# Mutating a nanobody against CheD

The target is CheD, a probable chemoreceptor glutamine deamidase from bacteria. The site is a patch of helices and adjoining loops, where hydrophobic side chains lie beside charged ones and accessible backbone groups.

Target sequence: MGVNLTVGMGEIQVVRGAGNVLTALGLGSCVGVCLYDPLTRVAGMVHVVLPKSQASKTGELPGKFADTAIPAIVQRMVEQGASVSRLKAAIAGGAQLFQFGVSSSLDVGARNAEAVIIALREAGIPLQAKDVGGSAGRTLRLISDNGLIVVRTIGGAERELAVLGNILASSGVAA

Starting nanobody (VHH) sequence: EVQLVESGGGLVQAGGSLRLSCVASGITIENGIMAWYRQPPGNERDWVATIAGDRTNYADSVKGRFTVSRDNAKNTLYLQMNSLEPEDTATYYCWDLLRRIWGQGTLVTVSS

A model of the two together, with the target as the first chain:
């Protein structure tokens, strides 16, 4: 019997096997990061809040910051049997919900999205799809059966962002 | 005790080559994510290259010149650096991403 888990701000959740759903609700400037190993069906989600950790502060959840979140979620997934060479990623969020007359350096959503993309690149994890930016909040779900990722923007319809378990999409088998 | 120890740094002329090594002890690096970072004099630490399983990824400034590799039998990470430029002058660190462990660094100086 599988589980449905909500991934709160700064939290990391990892599940193994079919029948599990991970959900990040109400992503405003936060970025939901989905990782998946298609062979083991280890699925992970982290709800990133800020782009970079501060060395002078301790006791913060590693999932809160893009630079600490990616190492931490990968570690948790490997502990559940995932292989780093099979991990694929998709992300959503990073909106600027309500900001007028302020420089782009104050756009926490854009900074979060950029920081997550950099952290994934530096970890060697391919980013298969992204739905970031804009002005609308999002709900993000990751289904462990096949790595299906669904995004719903506030005021909009639910739609597929990616299927991280789709071997044909990732294989490049064309001639 | 868990350690990463870099070696192979030194002084080299522009256009030359060096191979850096990072020997791990107290842990195995097989099936991990290992990376090289560098810190130029007076600057912050910059990402250079990552090896994750059989995948490799490189910073744009080094792509085509540097190659990261791993010898699991020797528990050693390598960075082959070719066509070195003065801008590559830095202390080079190896990094175990999963365990968040840095090495002590090895200095590379590229003279023009």

Every structure and outcome here is a computed view of the interface, and none is a laboratory measurement. Residues are numbered sequentially along each chain, without an antibody numbering scheme. Each variant is made from, and compared with, the best design so far, called the baseline.

1. The binder's Ala52, in CDR2, just grazes the target's Val84, Ser85, Ala123 and Gly124. Would A52F hurt how the binder sticks? Yes, it is predicted to hurt badly, and the starting design remains the baseline. The variant has no reliable placement on CheD, possibly because a phenyl ring cannot fit where a methyl group sat.

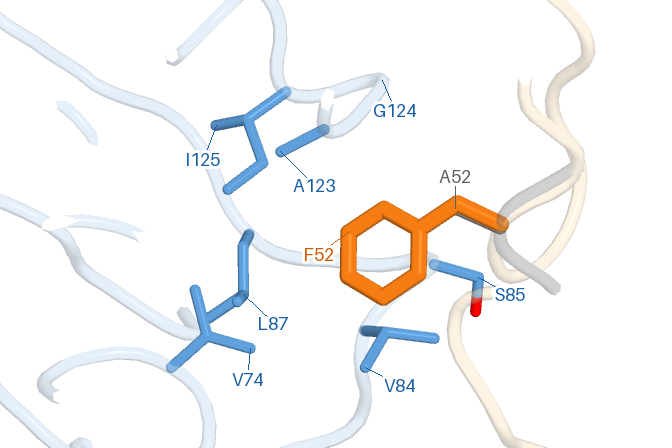
A52F laid onto the baseline pose near the target's Val84, Ser85, Ala123 and Gly124, with the old side chain gray, the new one orange and target residues blue. Only one of the repeated predictions is pictured each time, with dashes for its possible hydrogen bonds; only those that persist from model to model count as bonds in the text.

2. Arg55, in the binder's CDR2, hydrogen bonds to the backbone of the target's Ser85 and Leu87 and rests against Ser85 and Pro126. What does R55Y do to affinity? It sharply reduces predicted affinity. No convincing complex emerges. A rigid tyrosine probably cannot replace arginine's flexible reach and multiple hydrogen bond donors.

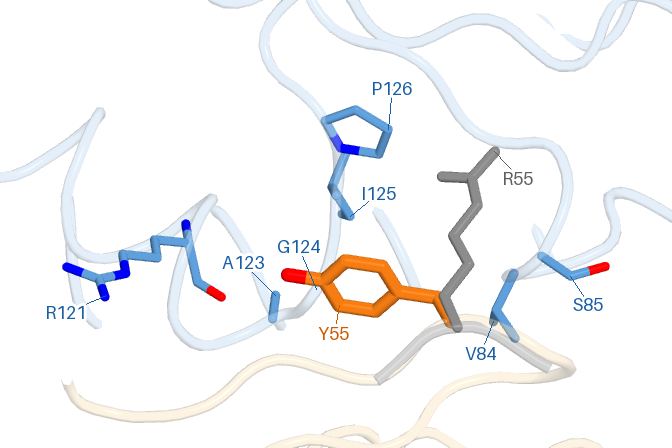
R55Y laid onto the baseline pose, beside the target's Val84, Ser85 and Pro126.

3. R55S puts a small polar residue in place of that same arginine, which bonds to the target's backbone. Is this an improvement or a regression? A large regression is predicted. The binder's position becomes uncertain. Serine can form hydrogen bonds, but is likely too short to reach these partners.

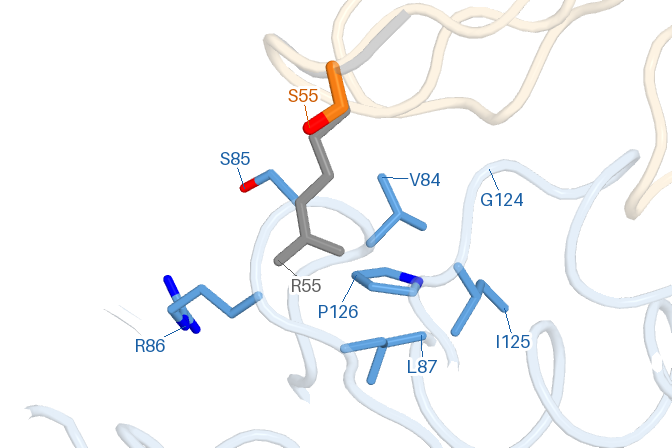
R55S laid onto the baseline pose, with the target's Ser85, Leu87 and Pro126.

4. Suppose R55T replaces the arginine lying against the target's Ser85 and Pro126. What happens to binding? Predicted binding drops steeply. There is no dependable pose to inspect, but threonine's extra methyl group presumably does nothing to supply the reach that serine lacks.

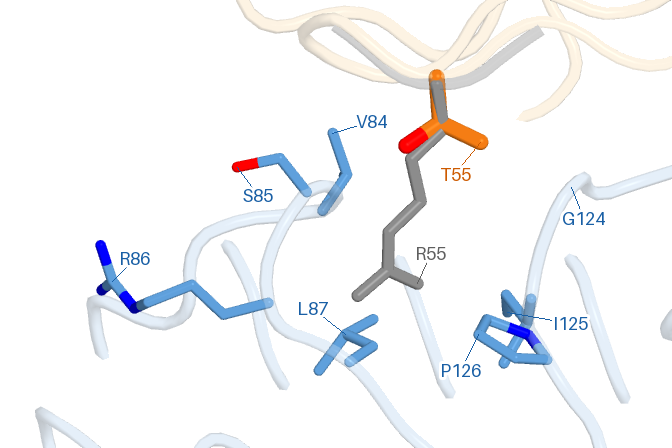
R55T overlaid on the baseline pose near the target's Ser85, Leu87 and Pro126.

5. Thr50, in the binder's CDR2, hydrogen bonds to the backbone of the target's Glu122 and nestles against Glu122 and Ala123. Weaker or stronger: the binder with T50Y? Much weaker, by prediction. The variant finds no clear docking position. Tyrosine may both crowd this close contact and carry its hydroxyl past the backbone partner.

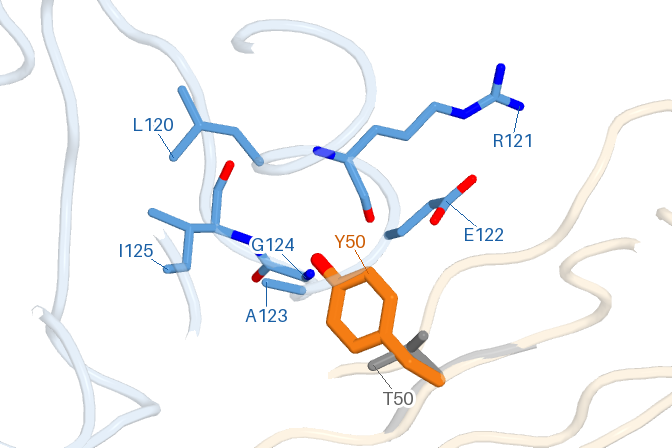
T50Y laid onto the baseline pose, beside the target's Arg121, Glu122 and Ala123.

6. The binder's Asp54, also in CDR2, only brushes the target's Ser85. Would D54G hurt binding? No, no real effect is predicted, and the mutation is not kept. Gly54 makes no consistent contact, while the binder's Arg100 gains a hydrogen bond to the target's Gln75. The aspartate side chain seems to contribute little.

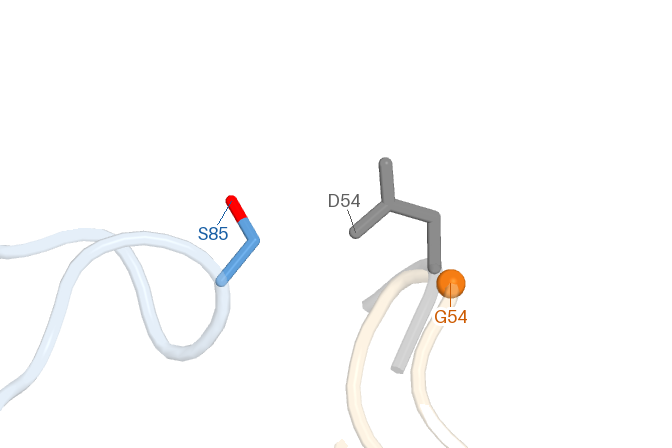
D54G beside the target's Ser85.

7. Next door in CDR2, Gly53 lightly touches the target's Val84 and Ser85. What does G53V do to affinity? It greatly lowers computed affinity. No trustworthy arrangement results, so contacts cannot explain the loss. The loop may need a backbone shape that glycine adopts easily and valine does not.

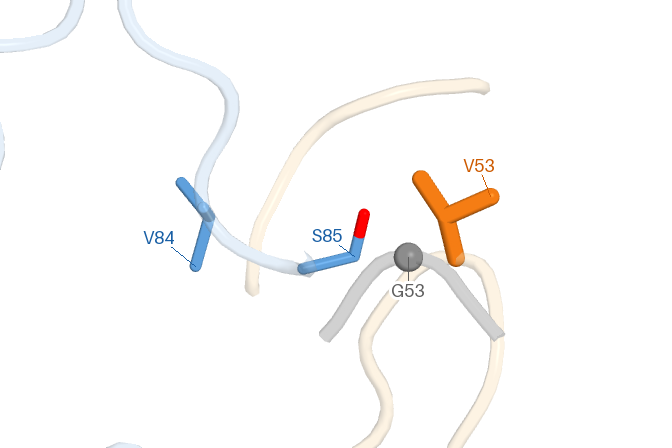
G53V with the target's Val84 and Ser85.

8. Gly32, in the binder's CDR1, makes only glancing contact with the target's Val84. Is G32Y an improvement or a regression over the baseline? It is a severe regression in the prediction. The binding mode is left unresolved. So slight a contact does not account for this, though a bulky ring could distort CDR1.

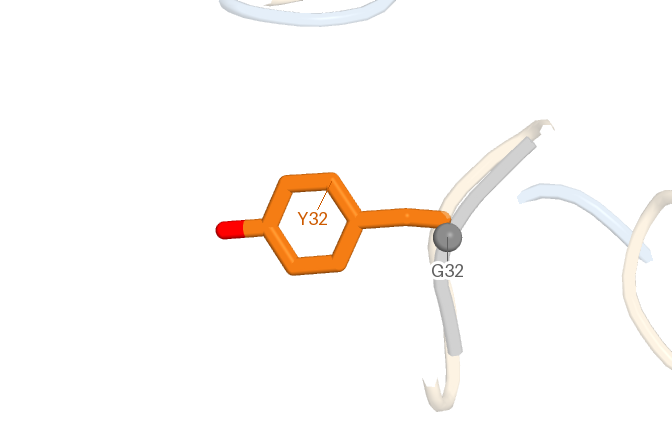
G32Y, with no target residue close enough to be drawn.

9. Asn57, in the binder's CDR2, hydrogen bonds to the backbone of the target's Arg121. With N57Y introduced, what happens to binding? Predicted binding stays about the same, and the baseline keeps Asn57. The variant docks differently, with Tyr57 against the target's Leu148, Glu160 and Val163 and hydrogen bonded to Glu160. The tie therefore does not show that tyrosine suits the original site.

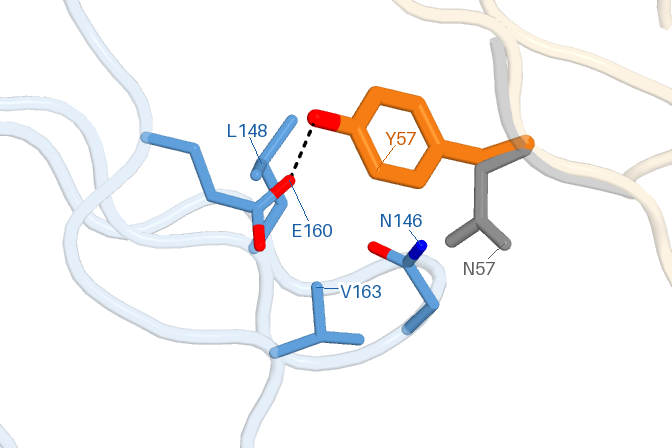
N57Y with the old binder laid onto the new pose, near the target's Leu148, Glu160 and Val163.

10. R55L gives CDR2 a hydrophobic side chain where arginine meets the target's Ser85, Leu87 and Pro126. Is the binder weaker or stronger? It is predicted to be far weaker. It cannot be placed with any certainty. Leucine might lie against proline, but its side chain donates no hydrogen bonds. Together with tyrosine, serine and threonine, it suggests that this position needs both length and a donor-rich tip.

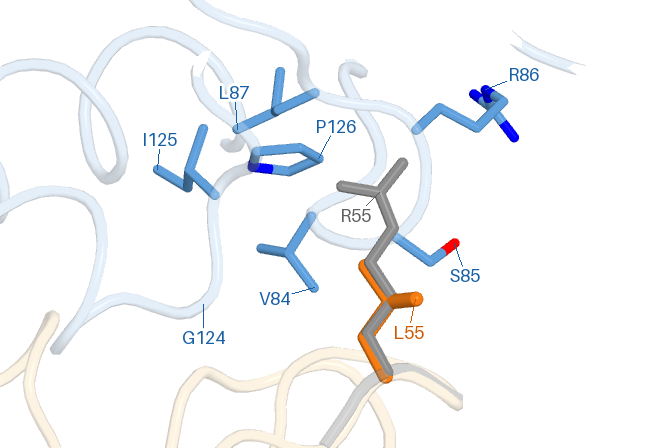
R55L laid onto the baseline pose, near the target's Ser85, Leu87 and Pro126.

11. Leu97, in the binder's CDR3, sits against the target's Pro71 and Ala123. Would L97I hurt binding? Yes, the predicted harm is large. No well-defined complex appears. The two side chains are alike in size and hydrophobicity, so shape is the likely cause: isoleucine branches closer to the backbone.

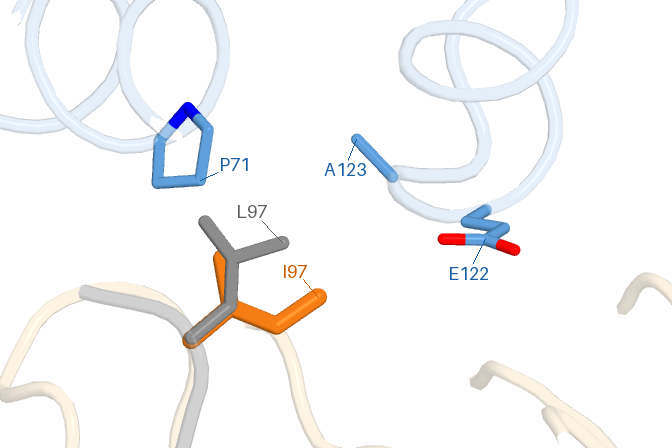
L97I with the target's Pro71, Glu122 and Ala123.

12. Its CDR3 neighbor Leu98 leans on the target's Val74 and Gln75. What does L98Y do to affinity? Modelled affinity falls a long way. The pose is unreliable, and a plausible reading is that the longer, stiffer tyrosine fits poorly against this helix.

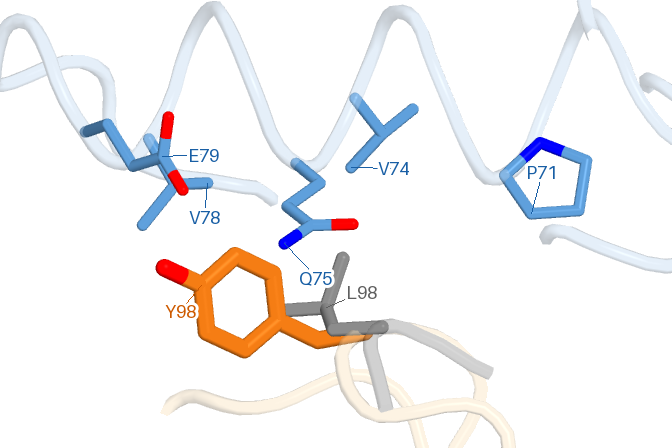
L98Y near the target's Val74, Gln75 and Val78.

13. Tyr58, in the binder's CDR2, uses its own backbone to hydrogen bond to the target's Arg121. Is Y58W an improvement or a regression? It is a predicted improvement, and becomes the new baseline. Trp58 keeps the backbone bond, and the binder's framework Lys63 no longer lies close to the target's Arg121. Less repulsion between these positive charges may explain the gain, since the tryptophan adds no contact of its own.

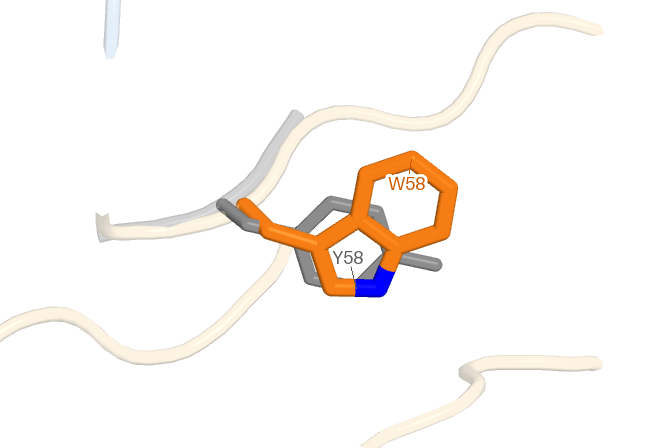
Y58W, with no target residue near enough to be drawn.

14. In this baseline, the binder's CDR3 residue Arg100 rests on the target's Pro71. If R100Q is added, what happens to binding? Predicted binding increases, and Y58W+R100Q is carried forward. Gln100 still meets Pro71, while the binder's Leu98 trades its packing against the target's Val74 and Gln75 for a hydrogen bond from its own backbone to Gln75. The shorter, neutral side chain may let CDR3 settle better along the helix.

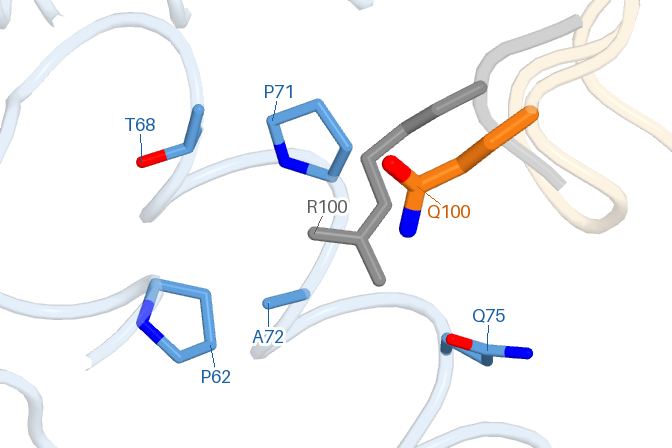
R100Q with the target's Pro71, Ala72 and Gln75.

15. The binder's Leu98 now has that backbone bond to the target's Gln75 and lies against Val78. Weaker or stronger: the binder with L98R? It is expected to be much weaker, so leucine stays. No credible docking is found. A charge beside valine is probably unfavorable, and arginine, like tyrosine, may be too long for a spot suited to a compact hydrophobic residue.

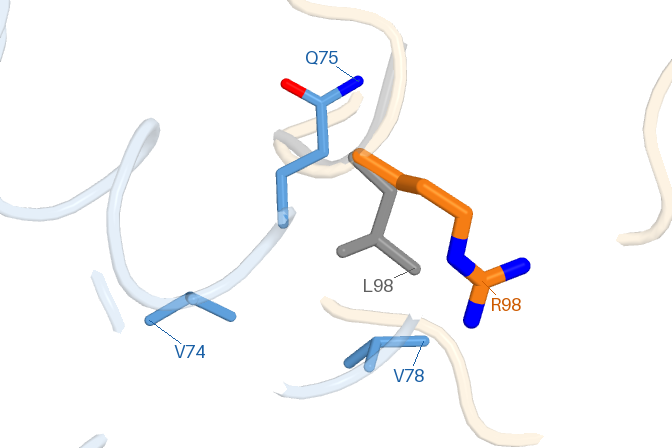
L98R laid onto the baseline pose, beside the target's Val74, Gln75 and Val78.

The best design overall is Y58W+R100Q. It is predicted to bind far better than the starting nanobody, although confidence in its modelled interface is only moderate.

Final sequence: EVQLVESGGGLVQAGGSLRLSCVASGITIENGIMAWYRQPPGNERDWVATIAGDRTNWADSVKGRFTVSRDNAKNTLYLQMNSLEPEDTATYYCWDLLRQIWGQGTLVTVSS

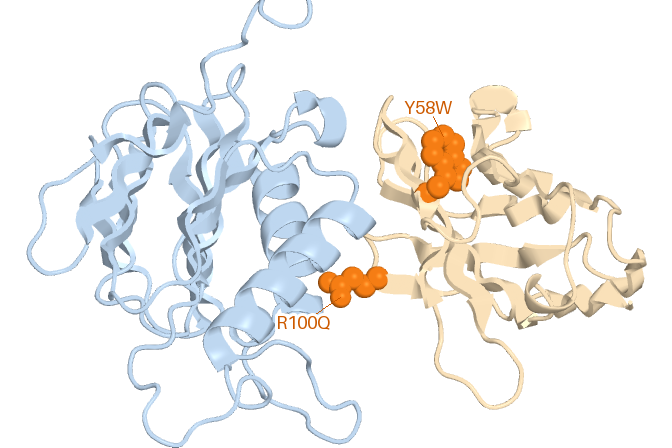
The whole final complex, with the target pale blue, the binder pale orange and the side chains changed by Y58W+R100Q as orange spheres.

What does CheD want from a binder? The predictions favor closely fitted hydrophobic contacts: the binder's Ile33 on the target's Val84 and Ala123, Leu97 on the target's Pro71, Val74 and Ala123, and Leu98 on its Val78. They also favor CDR2 side chains that hydrogen bond to the target's backbone. Thr50 reaches the target's Glu122, Asn57 reaches its Arg121, and Arg55 reaches its Val84, Ser85 and Gly124 in the final design.

The binder's framework meets the charged side of the site, though no variant tests these positions. Tyr37 hydrogen bonds to the target's Glu122, Trp47 lies against its Arg121 and Glu122, and the binder's Asp60 and Glu44 form salt bridges with the target's Arg121 and Lys52, respectively.

On the binder, the predictions prefer tryptophan at 58 and glutamine at 100, both apparently acting indirectly, and they tolerate glycine at 54. They argue against adding bulk at Gly32, Thr50, Ala52 or Gly53, against giving up the long, donor-rich Arg55, and against altering the branching of Leu97 or putting a larger, more polar residue in place of Leu98.